# Mutating a minibinder against an eL8/eL30/eS12/Gadd45 domain protein

The target is a ribosomal protein eL8/eL30/eS12/Gadd45 domain-containing protein from Actinopteri.

Target sequence: MQSPGKSLKEALLCAQSEDRLTVGVYESAKIMTDDPDSVSFCVLAMDEEFECDIALQIHFTLIQSFCFDNDISIVRVSDMQRLVEIVGDKAEQLEDAHCVLITNPAEGSWEDPALEKLHLFCEESRRLNDWVPEISLPER

Starting minibinder: PPNESAEERRERRKKIMRLVLAAMYDGAMELDEALEEIRKLTDDEELIYNIGRGYDEHMEKKLRRIKERLSQ

Co-folded model of the target and the binder:
């Protein structure tokens, strides 16, 4: 089985190339509330800043509950720098890069195999009672 | 709440998130106003308390970043 970290990196790069990434806690929460059916996958950066920031903790609690209610696959990463390196075209939004969403492709478009593997990984993780599994992103 | 459907829970949580966004990011609502509305949607006093704490820390962090930019 390909590692979940490689699959996550590939899914993020694919979504980025198709302009299907949303980066930022505010931007992500806005799309989730306005159009939840358009959201395919969610990544939360639970790094050292998150551990000391009550506002981030509250937003993550609300985002996690929302994902569970809407069957949106969700994972956590602990290395913000590696995440930023993958999605980094939005440098001004780096301070808000604690949540990244992958949105659905256009109807009838090819479906990303890496994203499909991530959905299966998340389904298996939930079966093992790990609801927001941690993924380690590979080095560049 | 008891007897709440899954759809009702989703709508309630969506409203709570929108209120938090309105107060913290959009500037469309005062914190006290947003908390009053959130209390109509949930009895979770720990959540309500932490939203208020999170707001204060968010604003302090934003102010700190502004001061750093002005001192460059």
């Amino acid at each position: 089985m390909q590692s979940p970290g490689k699959s996550l990196k590939e899914a993020l790069l694919c979504a980025q190339s198709e302009d299907r990434l949303t980066v930022g806690v505010y931007e992500s929460a806005k799309i989730m509330t306005d159009d939840p059916d358009s959201v395919s996958f969610c990544v939360l950066a639970m790094d050292e800043e998150f551990e000391c920031d009550i506002a981030l903790q509250i937003h993550f609690t609300l985002i996690q509950s929302f994902c569970f209610d809407n069957d949106i696959s969700i994972v956590r990463v602990s290395d913000m720098q590696r995440l930023v390196e993958i999605v980094g075209d939005k440098a001004e939004q780096l301070e808000d890069a604690h949540c990244v969403l992958i949105t659905n492709p256009a109807e009838g478009s090819w479906e990303d195999p890496a994203l499909e593997k991530l959905h299966l990984f998340c389904e298996e993780s939930r079966r093992l009672n790990d609801w927001v599994p941690e993924i380690s992103l590979p080095e560049r | 709440p008891p007897n709440e459907s899954a759809e009702e829970r989703r709508e309630r949580r969506k409203k709570i998130m929108r209120l938090v966004l309105a107060a913290m990011y959009d500037g469309a609502m005062e914190l006290d106003e947003a908390l009053e509305e959130i209390r109509k949607l949930t009895d979770d006093e720990e959540l309500i308390y932490n939203i208020g704490r999170g707001y204060d820390e968010h604003m302090e962090k934003k102010l700190r970043r502004i001061k750093e930019r002005l001192s460059q």

All structures and changes in binding described here come from prediction, and none has been measured.

## Round 1: R65M/R69F

The starting design is the first template, the running best against which mutations are judged. Two arginines in its helix 3, neither in lasting contact with the target, become hydrophobic.

The variant ranks worse and cannot be placed reliably on the target. Lost contacts do not explain this, although removing two positive charges may be unhelpful opposite an acidic surface.

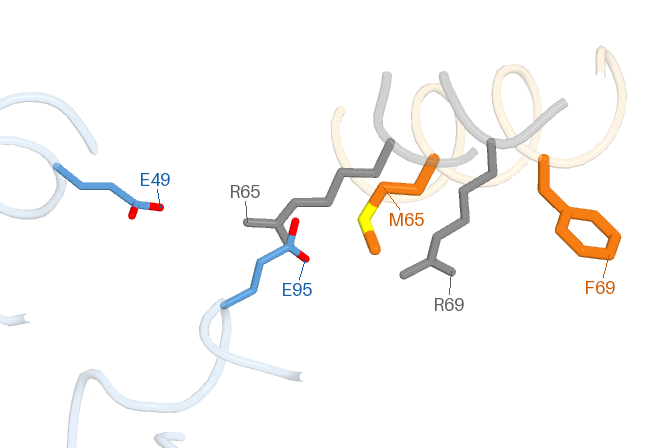
R65M/R69F near target E49 and E95, with old side chains in gray, new ones in orange and target residues in blue. In every panel, a dashed line is a polar contact in that particular model; some don't hold up in repeat predictions, and the text doesn't count them.

## Round 2: M24F

Binder M24, in helix 1, rests against target A55 and H59. Phenylalanine replaces its flexible chain with a flat ring.

The mutation is predicted to boost binding, and the variant becomes the template. F24 touches H59 but no longer A55. The gain may come from a better fit, with a rigid aromatic group meeting the histidine ring.

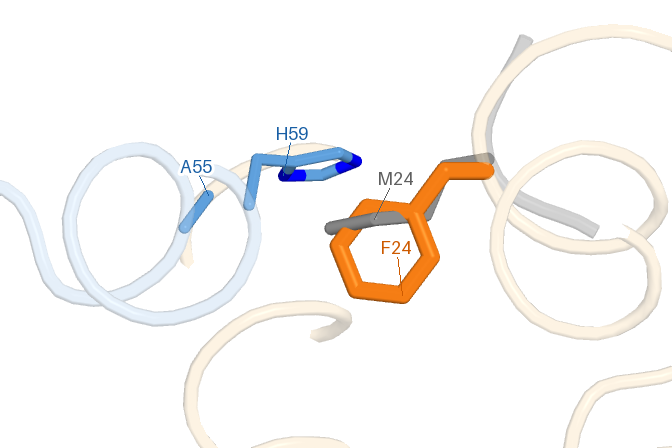
M24F with target A55 and H59.

## Round 3: A23V/F24M

Binder F24 reverts to methionine, giving up its ring beside target H59. Its neighbor A23, which does not engage the target, becomes valine.

The calculation disfavors the pair, so F24 stays. V23 finds no partner, and M24 only grazes H59. This agrees with a preference for phenylalanine, though valine, a poorer helix former than alanine, may share the cost.

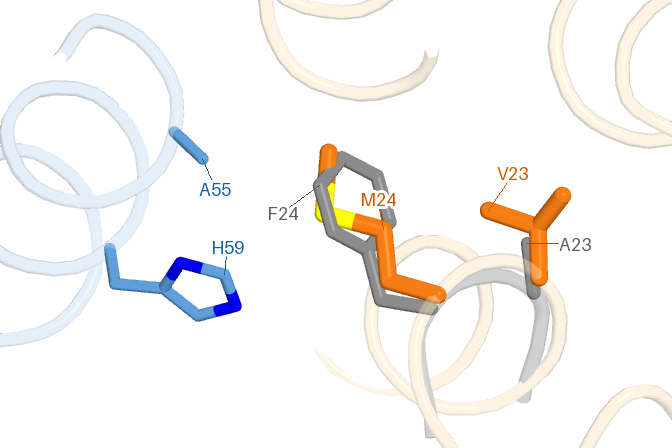
A23V/F24M with target A55 and H59.

## Round 4: N50I/R53I

In binder helix 3, N50 lies against target I58 and R53 against target I54. Both become isoleucine.

The variant ranks far worse, with no dependable binding geometry. Hydrophobic partners evidently do not guarantee that isoleucine will suit. Its branching near the backbone may fit poorly where asparagine or the long stem of arginine sits, but the two effects cannot be separated.

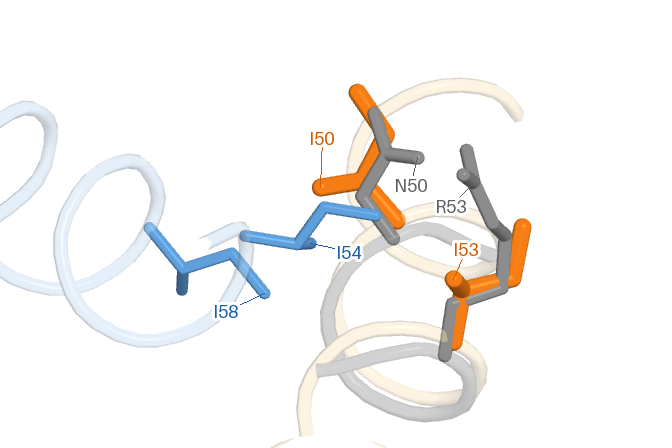
N50I/R53I with target I54 and I58.

## Round 5: R10M/L47F

Binder R10, in helix 1, leans on target D69 and hydrogen bonds to its backbone. L47, in helix 3, just brushes target I58. They become methionine and phenylalanine, respectively.

Predicted binding diminishes sharply, and the binder's placement is uncertain. Methionine cannot reproduce arginine's hydrogen bonding, while the larger ring at 47 may crowd its surroundings. Either could be responsible.

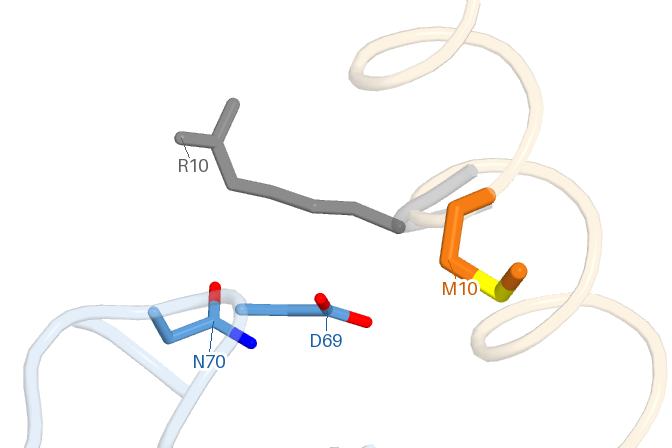
R10M, overlaid on the earlier design's pose, with target D69 and N70.

## Round 6: M17V/K61N

Binder M17 reaches from helix 1 into a largely hydrophobic patch formed by target A29, T33, L62, I63 and F66. K61, in helix 3, makes salt bridges with target E49 and D53. Both are shortened, to valine and asparagine.

The pair underperforms badly in silico and yields no trustworthy complex. Valine probably cannot span the patch, and asparagine carries no charge, but neither mutation is tested alone.

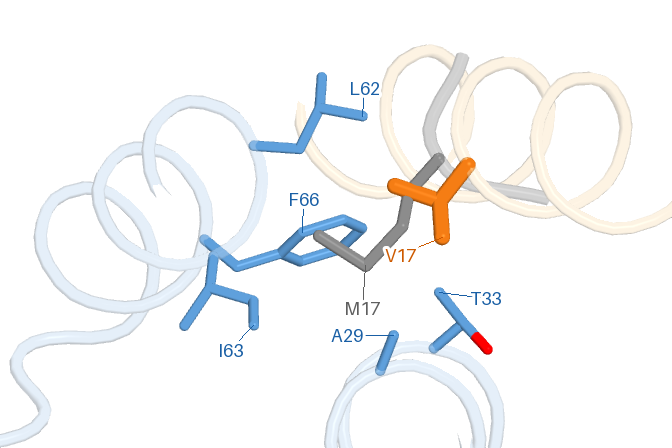
M17V with target A29, T33, L62, I63 and F66.

## Round 7: R9K/Y25K

Two helix 1 residues of the binder become lysine: R9, which forms a salt bridge with target D69, and Y25, which lies against target Y26 and H59.

This variant is strongly disfavored by the calculation, which leaves its position unresolved. R9K preserves the charge, whereas Y25K puts a charged chain where a ring meets two other rings. The latter seems the likelier cause, without being isolated.

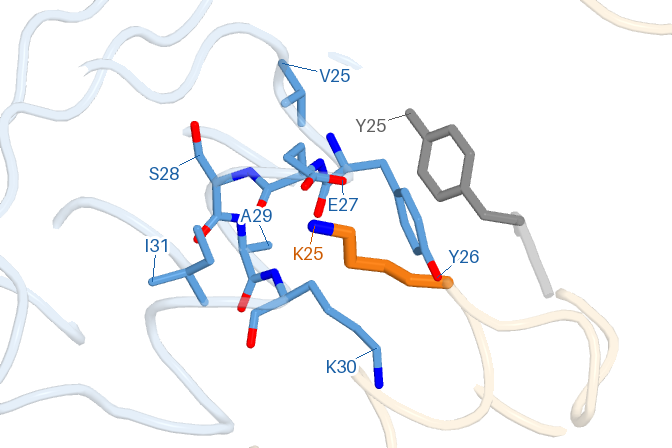
Y25K, overlaid on the earlier design's pose, with target residues V25 through I31.

## Round 8: F24Y/R65Y

Binder F24 contacts target H59, and in the current template binder R65 forms a salt bridge with target E95, a loop residue. Both become tyrosine.

The ranking is much worse, and no reliable arrangement emerges. The added hydroxyl at 24 may be hard to accommodate, and Y65 cannot form a salt bridge. The pairing leaves open whether tyrosine alone would be tolerated at 24.

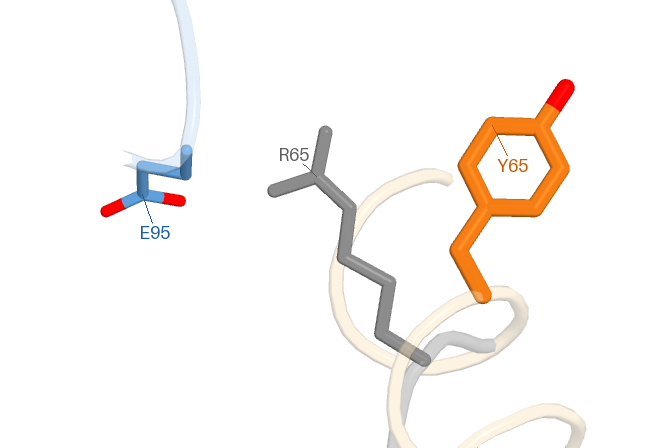
R65Y, overlaid on the earlier design's pose, with target E95.

## Round 9: D26H

At the end of helix 1, binder D26 touches target Y26 and hydrogen bonds to it. Histidine takes its place.

The change is predicted to diminish binding greatly. H26 still touches the tyrosine, but the hydrogen bond is gone. Binder M17 also loses target I63, and binder V20 loses target H59. The carboxylate may therefore help to seat the helix as a whole.

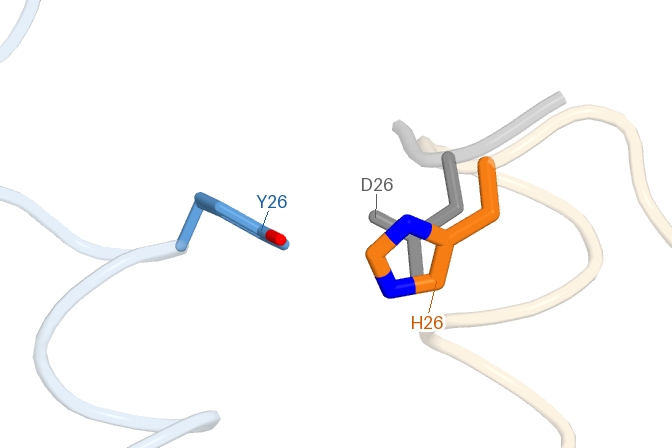
D26H with target Y26.

## Round 10: R65N

Binder R65, the helix 3 partner of target E95, becomes the short, neutral asparagine.

This single mutation ranks far worse and leaves the binding mode in doubt. Loss of the salt bridge is one possible cause, though the starting design docks without it. Reduced overall positive charge or asparagine's low helix propensity may also matter.

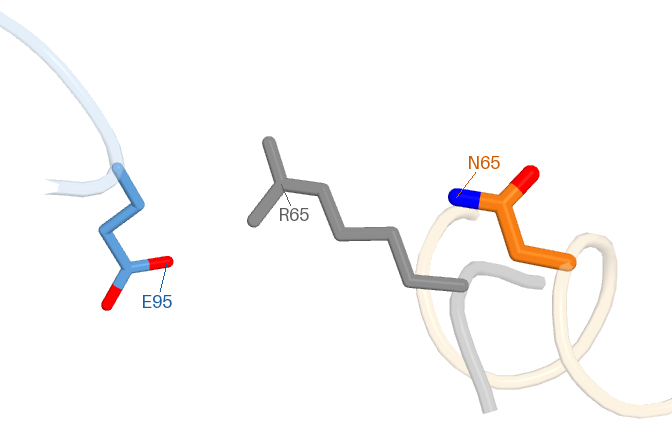
R65N, overlaid on the earlier design's pose, with target E95.

## Round 11: M17T/R18Y

Binder M17, which spans the target's hydrophobic patch, becomes threonine. Binder R18 becomes tyrosine; the arginine touches target T33, hydrogen bonds to its backbone and pairs with target D34.

The variant underperforms by a wide margin in silico. T17 retains only L62 and F66, losing A29, T33 and I63, while Y18 holds no persistent contact. Both mutations thin this part of the interface, and both probably contribute.

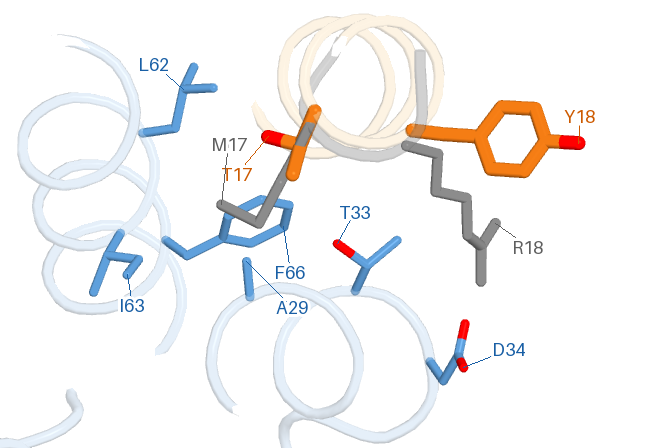
M17T/R18Y with target A29, T33, D34, L62, I63 and F66.

## Round 12: R10Q/E57P

Binder R10, hydrogen bonded to the backbone of target D69, becomes glutamine. Binder E57 becomes proline; this helix 3 glutamate hydrogen bonds to the backbone of target I54 but sits near the like charge of target D53.

The calculation heavily disfavors the pair and gives no credible complex. Proline removes the repulsion, but also the hydrogen bond, and probably distorts the helix. Shortening and neutralizing R10 may add to the penalty.

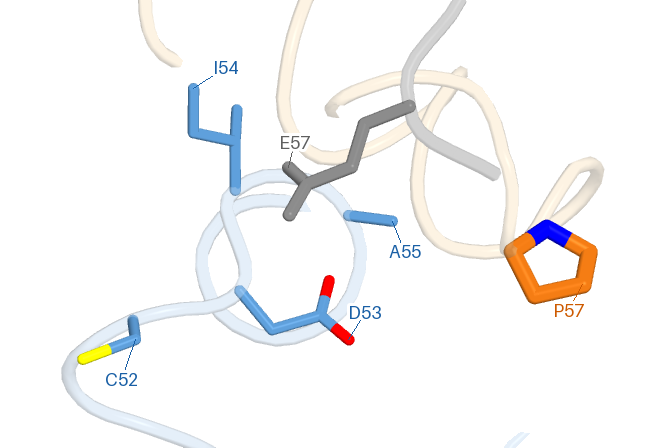
E57P, overlaid on the earlier design's pose, with target C52, D53, I54 and A55.

## Round 13: I51M/E57I

Binder I51, which contacts target I58 from helix 3, becomes methionine. Binder E57, between repulsion from target D53 and a hydrogen bond to target I54, becomes isoleucine.

A large drop in binding is predicted, with the docking uncertain. Isoleucine removes the charge but offers no polar group to the target backbone, which may outweigh that relief. M51 could also disturb the packing.

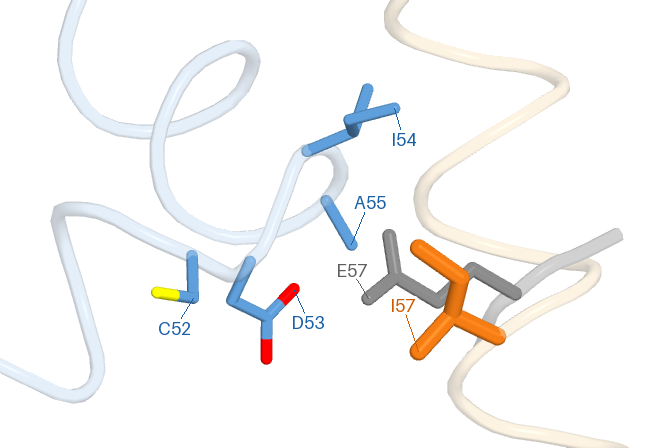
E57I, overlaid on the earlier design's pose, with target C52, D53, I54 and A55.

## Round 14: R18V/Y25R

Binder R18, which engages target T33 and D34, becomes valine. Binder Y25, beside target Y26 and H59, becomes arginine.

The variant ranks far below the template and has no well-defined placement. Valine lacks arginine's reach and polarity, and position 25 again trades a ring for a charge. The result echoes rounds 7 and 11, although all three involve paired mutations.

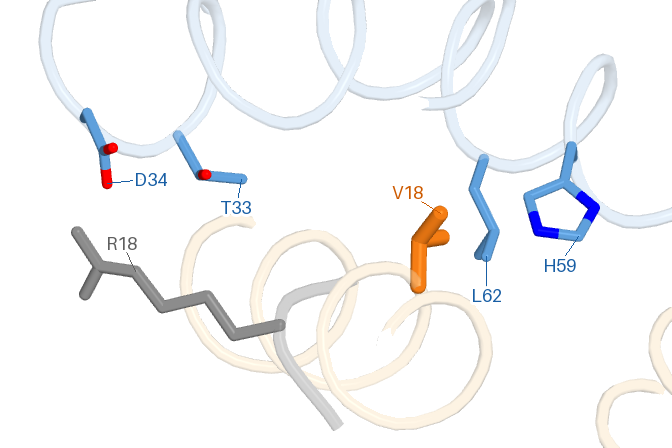
R18V, overlaid on the earlier design's pose, with target T33, D34, H59 and L62.

## Round 15: K61P

Binder K61, which bridges target E49 and D53, is replaced by proline.

The mutation is strongly disfavored in silico, and the complex cannot be modelled with confidence. Proline cannot form salt bridges, but it also lacks the backbone NH that a helix needs. Damage to helix 3 is a plausible cause, so this round says little about the value of the charge itself.

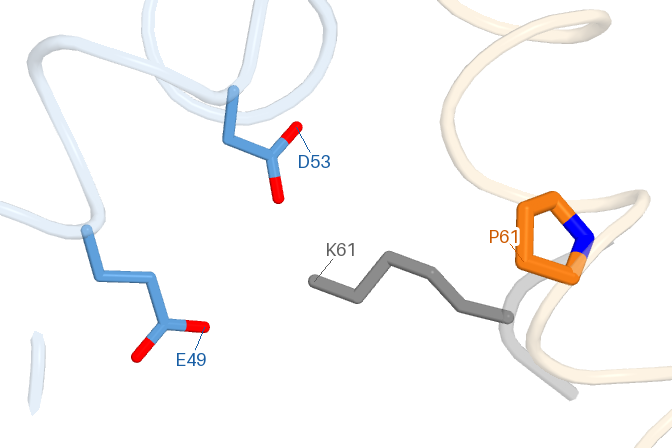
K61P with target E49 and D53.

## Round 16: D26M

Binder D26, the hydrogen-bonding partner of target Y26, becomes methionine.

Predicted binding falls steeply. Like histidine in round 9, M26 stays in contact with the tyrosine without hydrogen bonding to it. Together, these two single mutations suggest that touching Y26 is not enough and that the position needs a good acceptor such as a carboxylate.

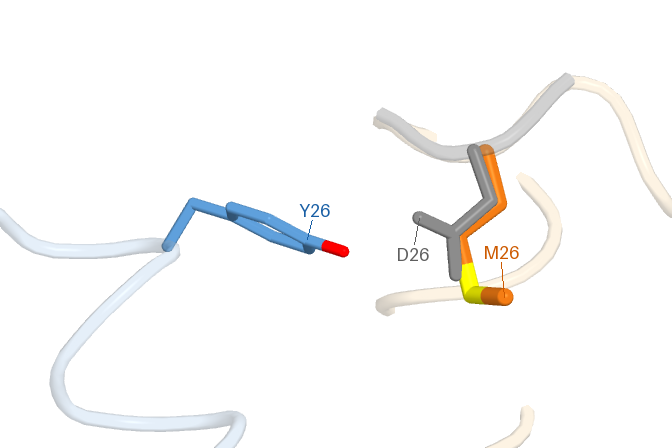
D26M with target Y26.

## Round 17: D26E/E57Q

Binder D26, bonded to target Y26, lengthens to glutamate. Binder E57, bonded to the backbone of target I54 and close to the negative D53, becomes glutamine.

The pair is predicted to boost binding greatly, and this variant becomes the template. E26 keeps both the contact and the hydrogen bond with Y26. Q57 lies against D53 and hydrogen bonds to the backbone of both C52 and I54. The amide plausibly removes repulsion while preserving the polarity that proline and isoleucine lack, but the credit cannot be divided between the two mutations.

Binder R65 meanwhile loses its salt bridge with target E95, so that bridge appears dispensable here.

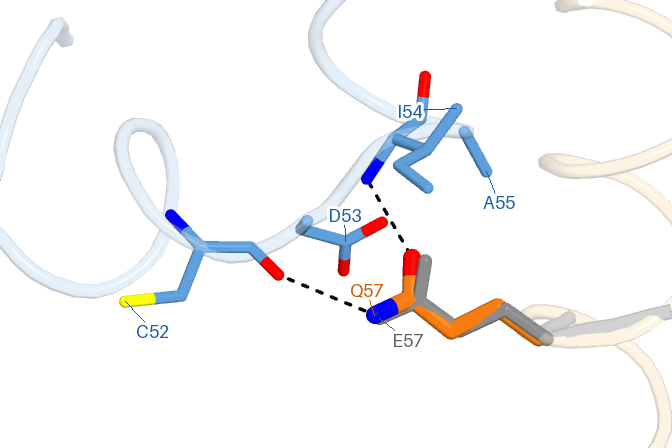
E57Q with target C52, D53, I54 and A55.

## Round 18: R13H/K61E

Binder R13, in helix 1, touches target S65 and forms a salt bridge with target D69. It becomes histidine, while binder K61, paired with target E49 and D53, reverses its charge.

The variant ranks about level with the template, which is retained. H13 touches D69 and hydrogen bonds to it, E61 makes no lasting contact, and binder R65 regains target E95. These contacts may offset the losses. The salt bridges of K61 thus seem replaceable in this setting, which favors helix disruption as the explanation for K61P.

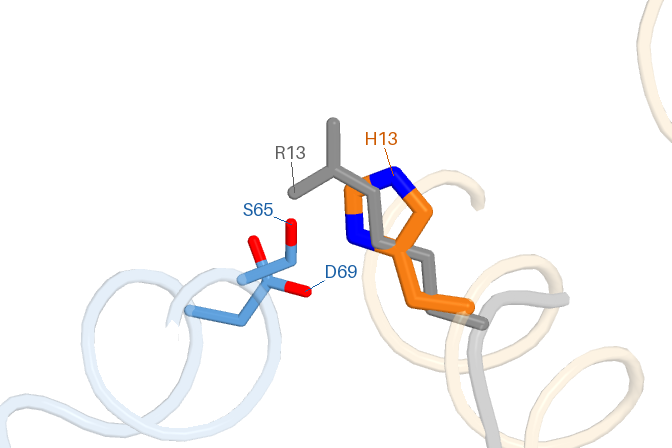
R13H with target S65 and D69.

## The resulting design

The best design carries M24F/D26E/E57Q. It ranks far better than the start, and its interface is predicted with confidence.

Final minibinder: PPNESAEERRERRKKIMRLVLAAFYEGAMELDEALEEIRKLTDDEELIYNIGRGYDQHMEKKLRRIKERLSQ

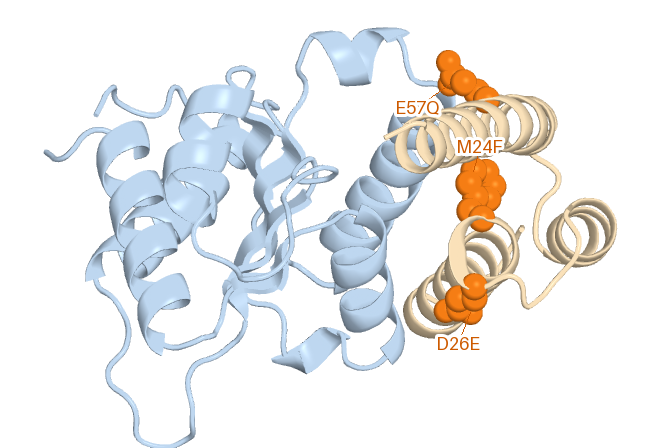
The final complex, with the target in pale blue, the binder in pale orange and the side chains that differ from the start as orange spheres.

## What the predictions favor for this target

Binder helix 1 carries most of the interface. The predictions favor a long hydrophobic residue, M17, across target A29, T33, L62 and I63, with V20 and L21 alongside. They favor phenylalanine at 24 against target H59 and a carboxylate at 26 that hydrogen bonds to target Y26. Binder Y25 and R18 also appear worth keeping, as do the arginines around target D69, although that evidence comes from paired mutations and position 13 can accept histidine in combination with K61E.

In helix 3, binder N50, I51 and R53 cover target I54 and I58. The favored design places a neutral amide at 57, where it bonds to the target backbone without repelling D53. The individual salt bridges from binder K61 and R65 appear negotiable, though asparagine at 65 is strongly disfavored.

The predictions argue against proline within helix 3, short side chains at 17, positive charge at 25 and the loss of hydrogen bonding at 26 or 57. They also give no support to replacing polar residues with hydrophobic ones, even where the target residue opposite is hydrophobic.